Designing a nanobody against a DUF2442 protein

The target is a DUF2442 domain-containing protein from Bacillales, or possibly one domain of it.

Target sequence: MRLTSVYATTSFHLIMEFNNKEYRLLNVKQFLKDDKGLLEEVRDDIDMFRTAMVDNVAGTVAWENGVDFQPEHLYSESVNIDHIFGNEGGEEHEGY

Starting nanobody: QVQLQESGGGLVQPGGSLRLSCAASGFTFSDYEMYWVRQAPEKGLEWVSTIYNDGSGAYYKDSVKGRFTVSRDNAKNTLYLQMNSLKPEDAAQYYCARLGFGEYSNGVKAYRGQGTQVTVSS

Computed backbone of the complex, before any changes:
Amino acid sequence: MRLTSVYATTSFHLIMEFNNKEYRLLNVKQFLKDDKGLLEEVRDDIDMFRTAMVDNVAGTVAWENGVDFQPEHLYSESVNIDHIFGNEGGEEHEGY
Amino acid sequence: QVQLQESGGGLVQPGGSLRLSCAASGFTFSDYEMYWVRQAPEKGLEWVSTIYNDGSGAYYKDSVKGRFTVSRDNAKNTLYLQMNSLKPEDAAQYYCARLGFGEYSNGVKAYRGQGTQVTVSS
Repeated sequence: MRLTSVYATTSFHLIMEFNNKEYRLLNVKQFLKDDKGLLEEVRDDIDMFRTAMVDNVAGTVAWENGVDFQPEHLYSESVNIDHIFGNEGGEEHEGY
Repeated sequence: QVQLQESGGGLVQPGGSLRLSCAASGFTFSDYEMYWVRQAPEKGLEWVSTIYNDGSGAYYKDSVKGRFTVSRDNAKNTLYLQMNSLKPEDAAQYYCARLGFGEYSNGVKAYRGQGTQVTVSS
């Protein structure tokens, strides 16, 4: 399991693409809700959060303050969001 | 009522350019970051680009960096995607989207338009 793309939203969510072509969403404030130290910077400081990038060696997300996570943990704690951007006639009830 | 309407798609040759537009209404456009996504035939959704609500930051999938430029005009409630040096793999239905996220949940709510088709013929 390897992360291939990441986008850090202005609401402290990660939109992640994995090597199986899934898109997944992680709410980082929930993911790190009781954490301290460098993890608080990732959870609470938008300028630090925006530094998120793919670490191509580890296949995961990393931030400039040195925080990273195991890609399997990111996957297990995230939710699939392919349905949000997929088929127009699917189960979406938004837009238009 | 949130409404998004994409336009500007069409048929182009490889190496050509298109400019997509997304007209937004029914919400305060300048309060929301906006997204471009695309879907090719027989493929899943692909994130293309995102722009912050004030236009201060723009982000791109690696395969389009240097070729695509996202921009917005908050006075006109319009999102744009300038696509240059188009390749056959860029052919897809393109959508603009506004996403909403739960603060303490993994909930997500999406608003998107009907899309606009980009075809790149060889």

The site on the target spans strands bearing Y7, T9, H13, L25 and N27, a helix bearing R50, and loops bearing T10, I84 and F85. Numbering runs sequentially along each chain, with no antibody scheme.

All structures and binding outcomes here are computed predictions, not laboratory measurements. Each trial makes replacements in the parent, the best binder so far, within its recognition loops, CDR1 to CDR3.

Trial 1. Problem: Binder E33, in CDR1, hydrogen-bonds to target Y7 and T10 and rests against T9. Is binding worse or better with E33Y? Solution: Worse, by prediction, so the parent stays. The variant cannot be placed reliably on the target. A bulky ring probably fits poorly among the polar groups that hold the carboxylate.

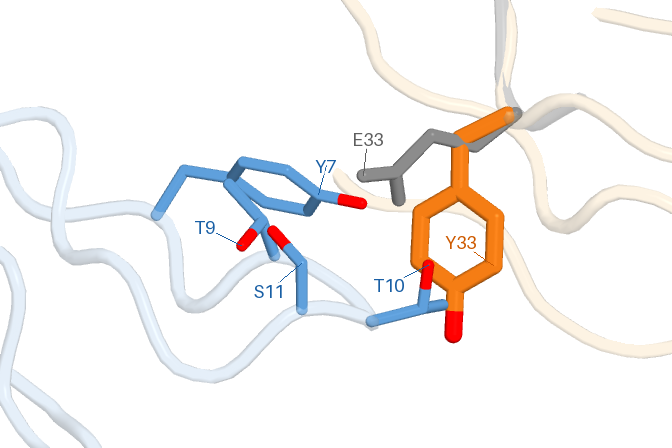
E33Y overlaid on the parent's pose near target Y7, T9, T10 and S11, with the old side chain gray, the new one orange and target residues blue. Here and below, any dashes link polar atoms that lie close in one sampled model; a bond that most other predictions lack is treated as absent in the text.

Trial 2. Problem: Binder G102, in CDR3, hydrogen-bonds through its backbone to target H13 and N27. Would G102D hurt binding? Solution: No, it is predicted to help, and it joins the parent. The backbone bonds persist, and binder A97, A110 and R112 gain contact with target F85, while binder Q114 leaves target Y96. Aspartate is less flexible than glycine and may steady the loop.

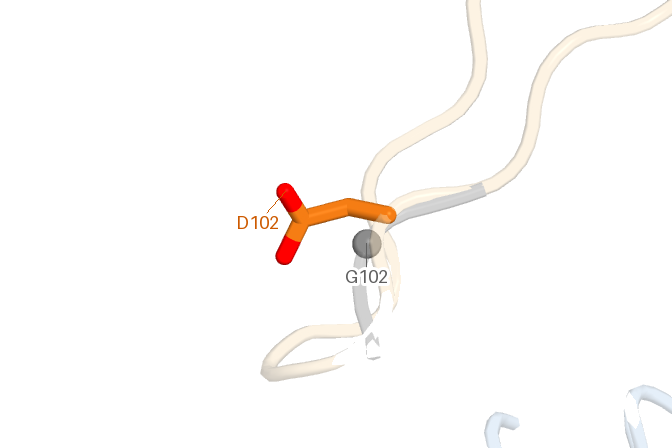
G102D, with no target residue close enough to draw.

Trial 3. Problem: Binder N106, in CDR3, hydrogen-bonds to the backbone of target N27 and E77 and touches V79. Following N106G, how does the binder compare with the parent? Solution: It is predicted to bind far worse and is dropped. No dependable binding arrangement emerges. The asparagine amide likely acts as an anchor between two target segments, which glycine has no side chain to bridge.

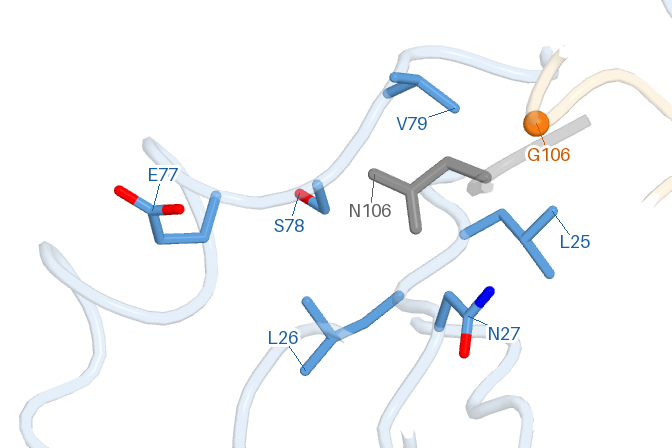
N106G beside target N27, E77 and V79.

Trial 4. Problem: Binder A110, in CDR3, nestles against target I84 and F85. Does the A110T variant bind more tightly or more loosely than the parent? Solution: More loosely, as modelled, so alanine stays. Threonine only grazes target I84 and E91 to H93, and binder A97 and R112 lose their packing against target F85. A larger, polar side chain probably disturbs this hydrophobic patch.

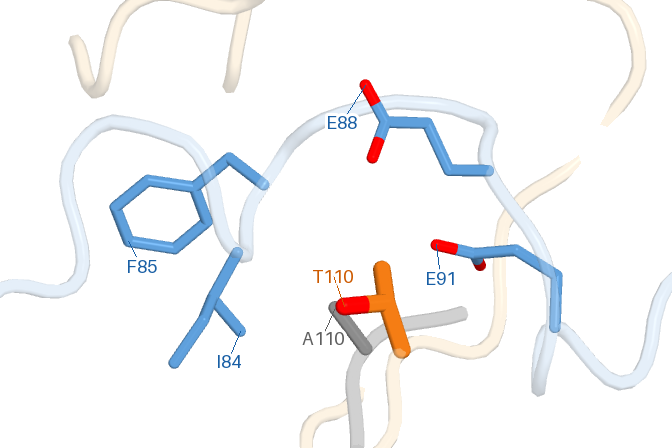
A110T beside target I84, F85, E88 and E91.

Trial 5. Problem: Binder K109, in CDR3, just brushes target Y96. Would K109V make a stronger or a weaker candidate? Solution: Weaker, the prediction suggests, and the parent stands. Valine skims target I84, the binder shifts, and its A97 and A110 lose target F85. Lysine's charge may suit the target's glutamate-rich tail despite little direct contact.

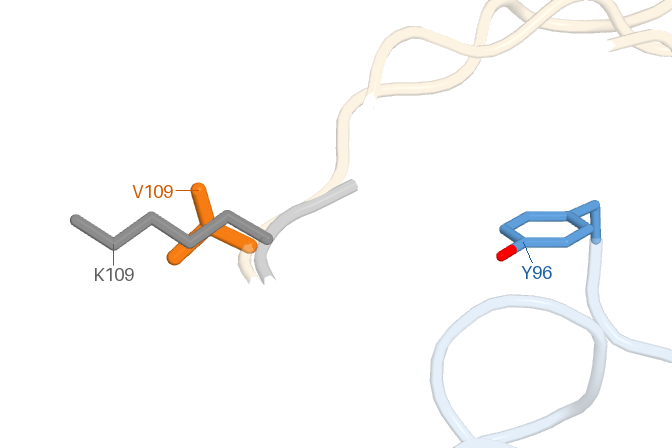
K109V beside target Y96.

Trial 6. Problem: In the parent, binder E33 hydrogen-bonds to target Y7 and T10 and forms a salt bridge with R50. If we introduce E33D, should we expect improvement? Solution: No, expect a decline, so glutamate stays. The binder shifts, and aspartate keeps target Y7 but loses T9, T10 and R50. One carbon shorter, it seems unable to reach all these partners in this parent.

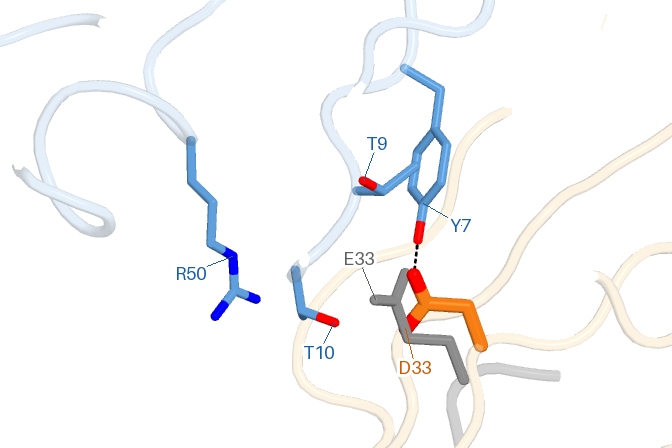
E33D beside target Y7, T9, T10 and R50.

Trial 7. Problem: Binder Y104, in CDR3, lightly touches target N27 and Q30. Is binding worse or better with Y104Q? Solution: Worse, as computed, and the parent is kept. Glutamine finds no lasting partner, and binder R112 stops packing against target F85, though binder Y52 gains a bond to target A8. These contacts do not clearly explain the decline.

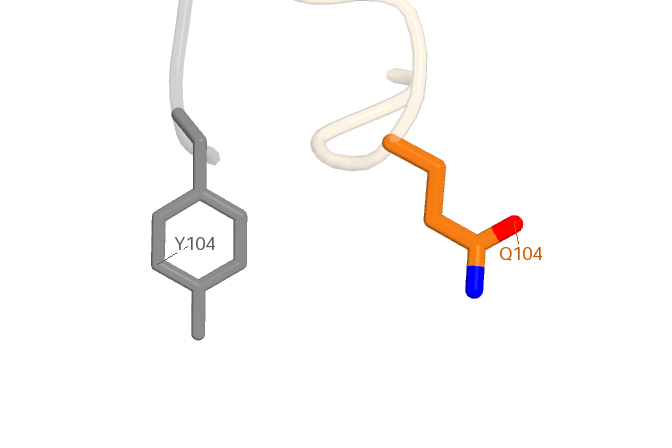
Y104Q, with the parent overlaid on the new pose and no target residue near enough to draw.

Trial 8. Problem: In CDR3, binder F101 covers target T9, H13 and L25, while binder V108 meets target L25 and I84. Would F101E/V108A hurt binding? Solution: Yes, it is predicted to hurt, and neither replacement is kept. Glutamate makes no stable contact, alanine hardly reaches target I84, and the binder moves. A charge on this partly hydrophobic surface is a plausible cause, but the trial cannot separate the two replacements.

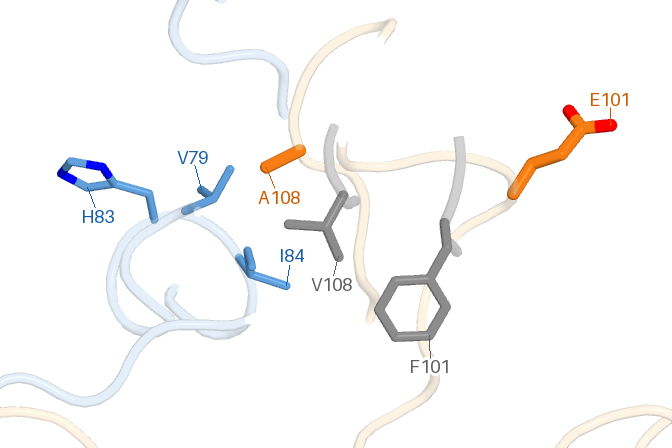
F101E/V108A near target V79, H83 and I84, with the parent overlaid on the new pose.

Trial 9. Problem: Binder K109 still makes only glancing contact with target Y96. Following K109L, how does the binder compare with the parent? Solution: Its predicted binding is worse, so lysine stays. Leucine lies against target E92 but cannot complement its charge. As with valine, losing the positive charge near an acidic tail may be the cost.

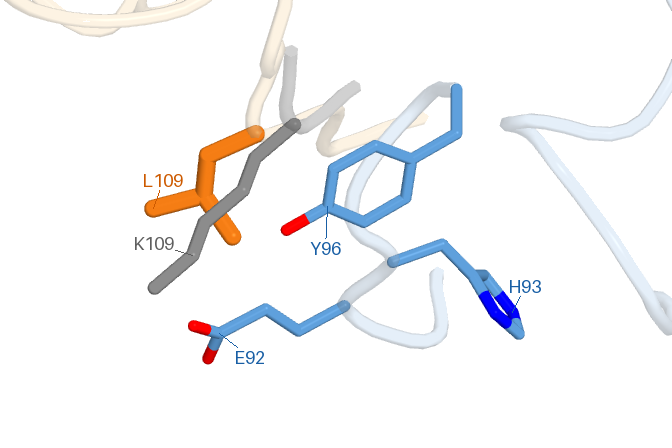
K109L beside target E92, H93 and Y96.

Trial 10. Problem: Binder A110 sits against target I84 and F85. Does the A110V variant bind more tightly or more loosely? Solution: More loosely, by prediction, and it is set aside. Valine keeps target I84 but loses F85, and binder A97 and R112 lose their packing there too. Valine and threonine share a branched shape, so bulk now looks a likelier problem than polarity.

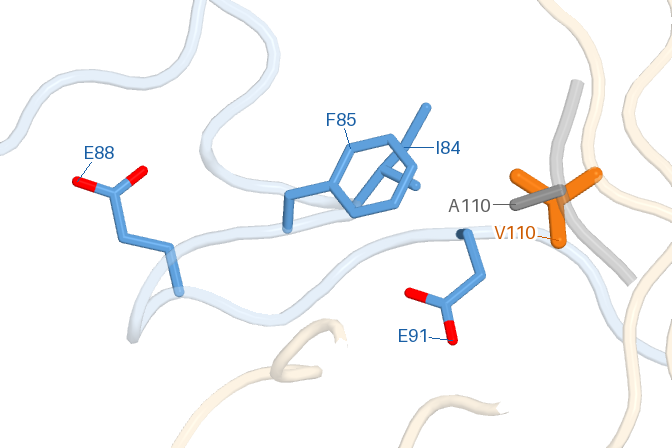
A110V beside target I84, F85, E88 and E91.

Trial 11. Problem: Binder E103, in CDR3, hydrogen-bonds through its backbone to target N27. Would E103Q make a stronger or a weaker candidate? Solution: Neither; it is modelled as about equivalent, and the parent stays. The bond survives, and binder K109 gains a salt bridge to target E92 without evident benefit. The backbone probably matters more than the charge at position 103.

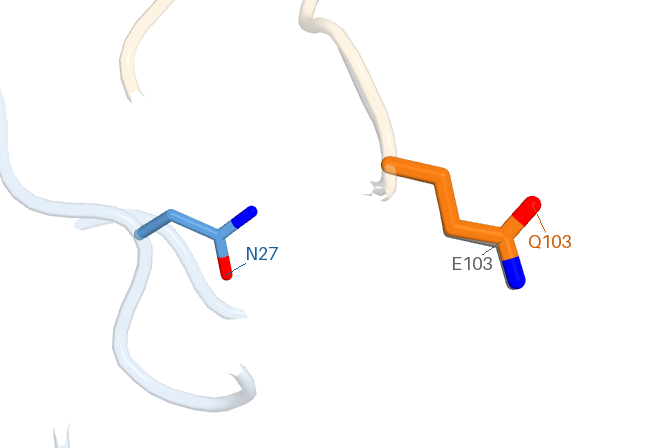
E103Q beside target N27.

Trial 12. Problem: Binder G57, in CDR2, has no consistent contact with the target. If we introduce G57Y, should we expect improvement? Solution: Yes, improvement is expected, and G57Y is carried forward. Tyrosine only brushes target R50, but the binder resettles. Its W47 and Y59 gain hydrogen bonds to target Y7 and R50 respectively, while its E33 and Y52 lose theirs. The benefit may come from this rearrangement more than from the ring's own contact.

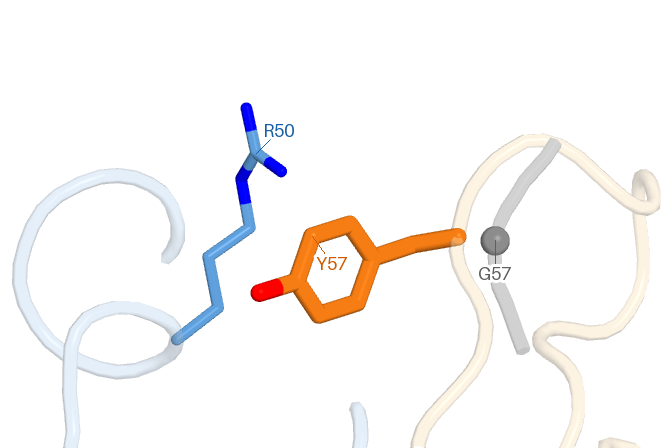
G57Y beside target R50.

Trial 13. Problem: Binder Y52, in CDR2, leans on target T10 and R50. Is binding worse or better with Y52W? Solution: Far better, by prediction, and this variant becomes the parent. Tryptophan keeps both contacts, adds target A8, T9 and I46, and hydrogen-bonds to the A8 backbone. Its broader ring likely fills the space between strand and helix while offering an NH donor.

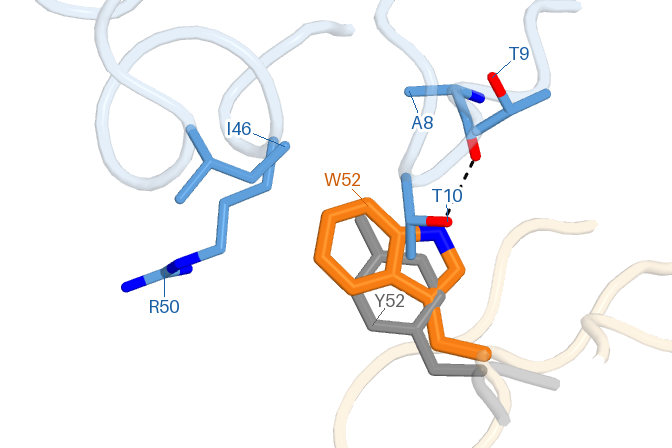
Y52W beside target A8, T9, T10, I46 and R50.

Trial 14. Problem: Binder E33 now touches target T9 and hydrogen-bonds to T10, while binder F101 covers target T9, S11, H13 and L25. Would E33D/F101L hurt binding? Solution: No, it is actually predicted to help, and both replacements are kept. Aspartate holds the bonds to target T10, and leucine retains target T9, H13 and L25. E33 has already lost its bond to target Y7, so reach may matter less than in trial 6, and leucine preserves hydrophobic contact. Neither replacement can be credited alone.

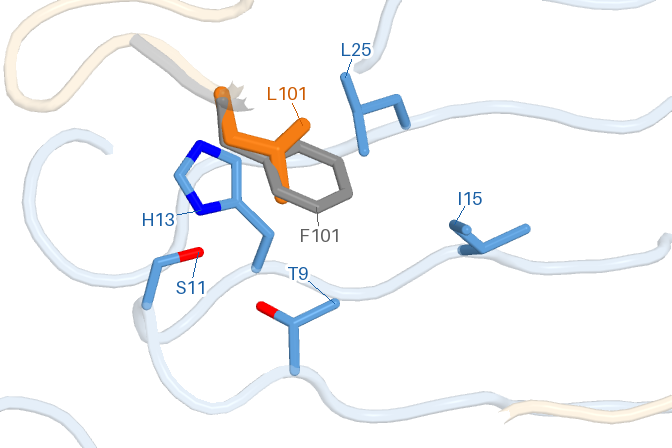
F101L beside target T9, S11, H13, I15 and L25.

Trial 15. Problem: Binder V108 contacts target L25, I84 and G95, sharing a backbone hydrogen bond with the last. Following V108A, how does the binder compare with the parent? Solution: It is predicted to bind comparably, and valine stays. Alanine only skims target L25 and I84, but a new backbone bond between binder R112 and target E94 may compensate. This hints that F101E drives the decline in trial 8, although the parents differ.

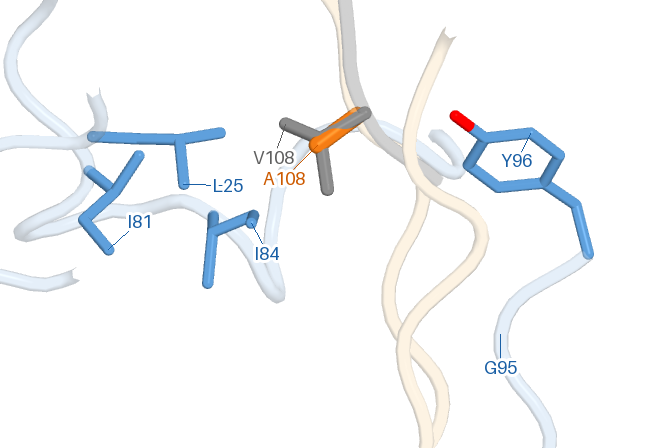
V108A beside target L25, I84 and G95.

Trial 16. Problem: Binder Y104 remains at the fringe of target N27 and Q30. Does the Y104D variant bind more tightly or more loosely? Solution: Neither; modelled binding is about the same, and the parent stands. Aspartate keeps the same faint contacts. The ring seems dispensable in this parent, which leaves the earlier decline with glutamine unexplained.

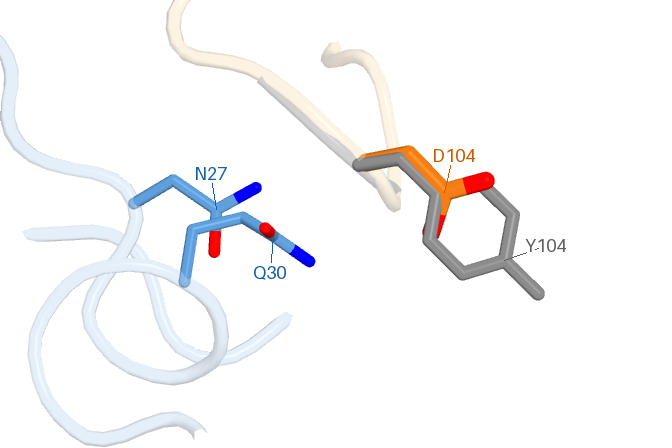
Y104D beside target N27 and Q30.

Trial 17. Problem: Binder Y59, in CDR2, lies against target Y7 and A8 and hydrogen-bonds to the R50 backbone. Would Y59E make a stronger or a weaker candidate? Solution: Far weaker, the prediction suggests, so tyrosine stays. The variant's position on the target becomes uncertain. Glutamate probably cannot stand in for either the aromatic surface or the hydroxyl donor.

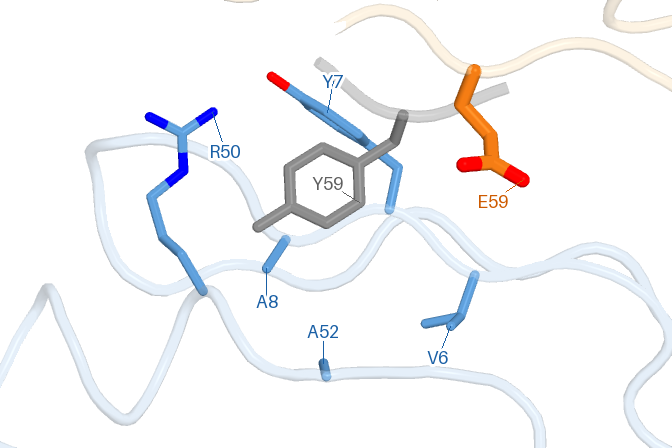
Y59E beside target Y7, A8 and R50.

Trial 18. Problem: Binder Y111, in CDR3, rests on target E92. If we introduce Y111H, should we expect improvement? Solution: No, expect no meaningful change, and the parent is kept. Histidine makes the same contact, suggesting that either ring serves here.

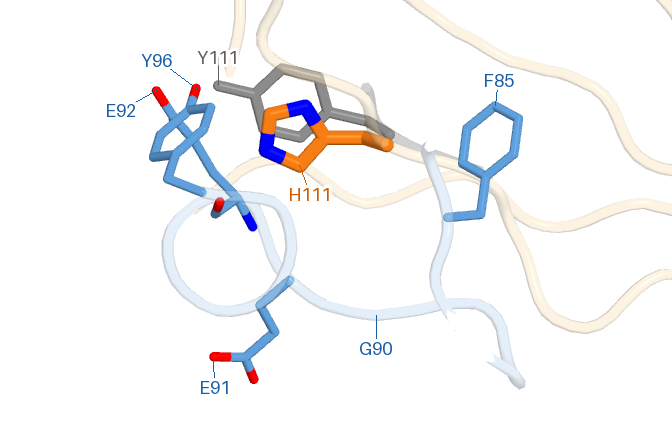
Y111H beside target F85, E91, E92 and Y96.

Trial 19. Problem: Binder V108 touches target L25 and I84 and bonds backbone to backbone with G95. Is binding worse or better with V108P? Solution: Worse, as computed, so valine stays. Proline keeps target L25 and I84 but loses G95, and binder D102 and E103 lose their backbone bonds at target H13 and N27. Alanine also gives up the G95 bond without harm, so the likelier cause is proline's rigid ring distorting CDR3.

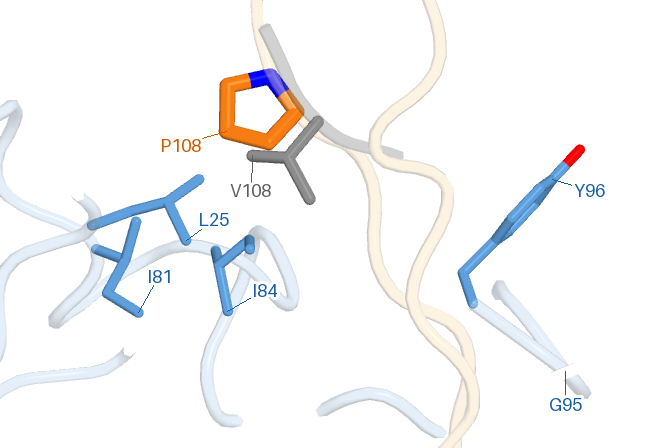
V108P beside target L25, I84 and G95.

The best design comes from trial 14. It carries E33D/Y52W/G57Y/F101L/G102D and is predicted to bind far better than the start, with a confidently modelled interface.

Final sequence: QVQLQESGGGLVQPGGSLRLSCAASGFTFSDYDMYWVRQAPEKGLEWVSTIWNDGSYAYYKDSVKGRFTVSRDNAKNTLYLQMNSLKPEDAAQYYCARLGLDEYSNGVKAYRGQGTQVTVSS

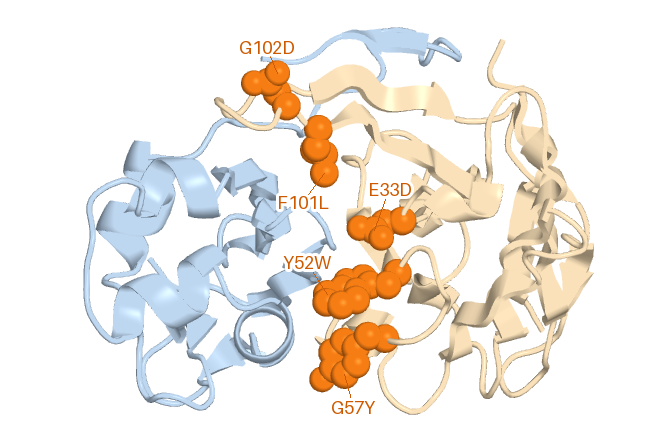
The final complex, with the target pale blue, the binder pale orange and the side chains of E33D/Y52W/G57Y/F101L/G102D as orange spheres.

Against this target, the predictions favor an aromatic CDR2: tryptophan at binder position 52 to span target T9, T10, I46 and R50, tyrosine at 57 beside target R50, and tyrosine at 59 over target Y7. They favor an acidic side chain at binder position 33 to bond with target T10, with a preferred length that seems to depend on the surrounding replacements.

In the binder's CDR3, they favor a hydrophobic residue at 101, aspartate over glycine at 102, and asparagine at 106 to bridge the target backbone. A small alanine at 110 suits target I84 and F85, and lysine at 109 suits the acidic tail. Binder positions 103 and 111 tolerate similar side chains, 108 accepts alanine, and 104 gives mixed results.

The predictions disfavor tyrosine at 33, glutamate at 59 and probably at 101, glycine at 106, proline at 108, aliphatic replacements at 109 and branched side chains at 110.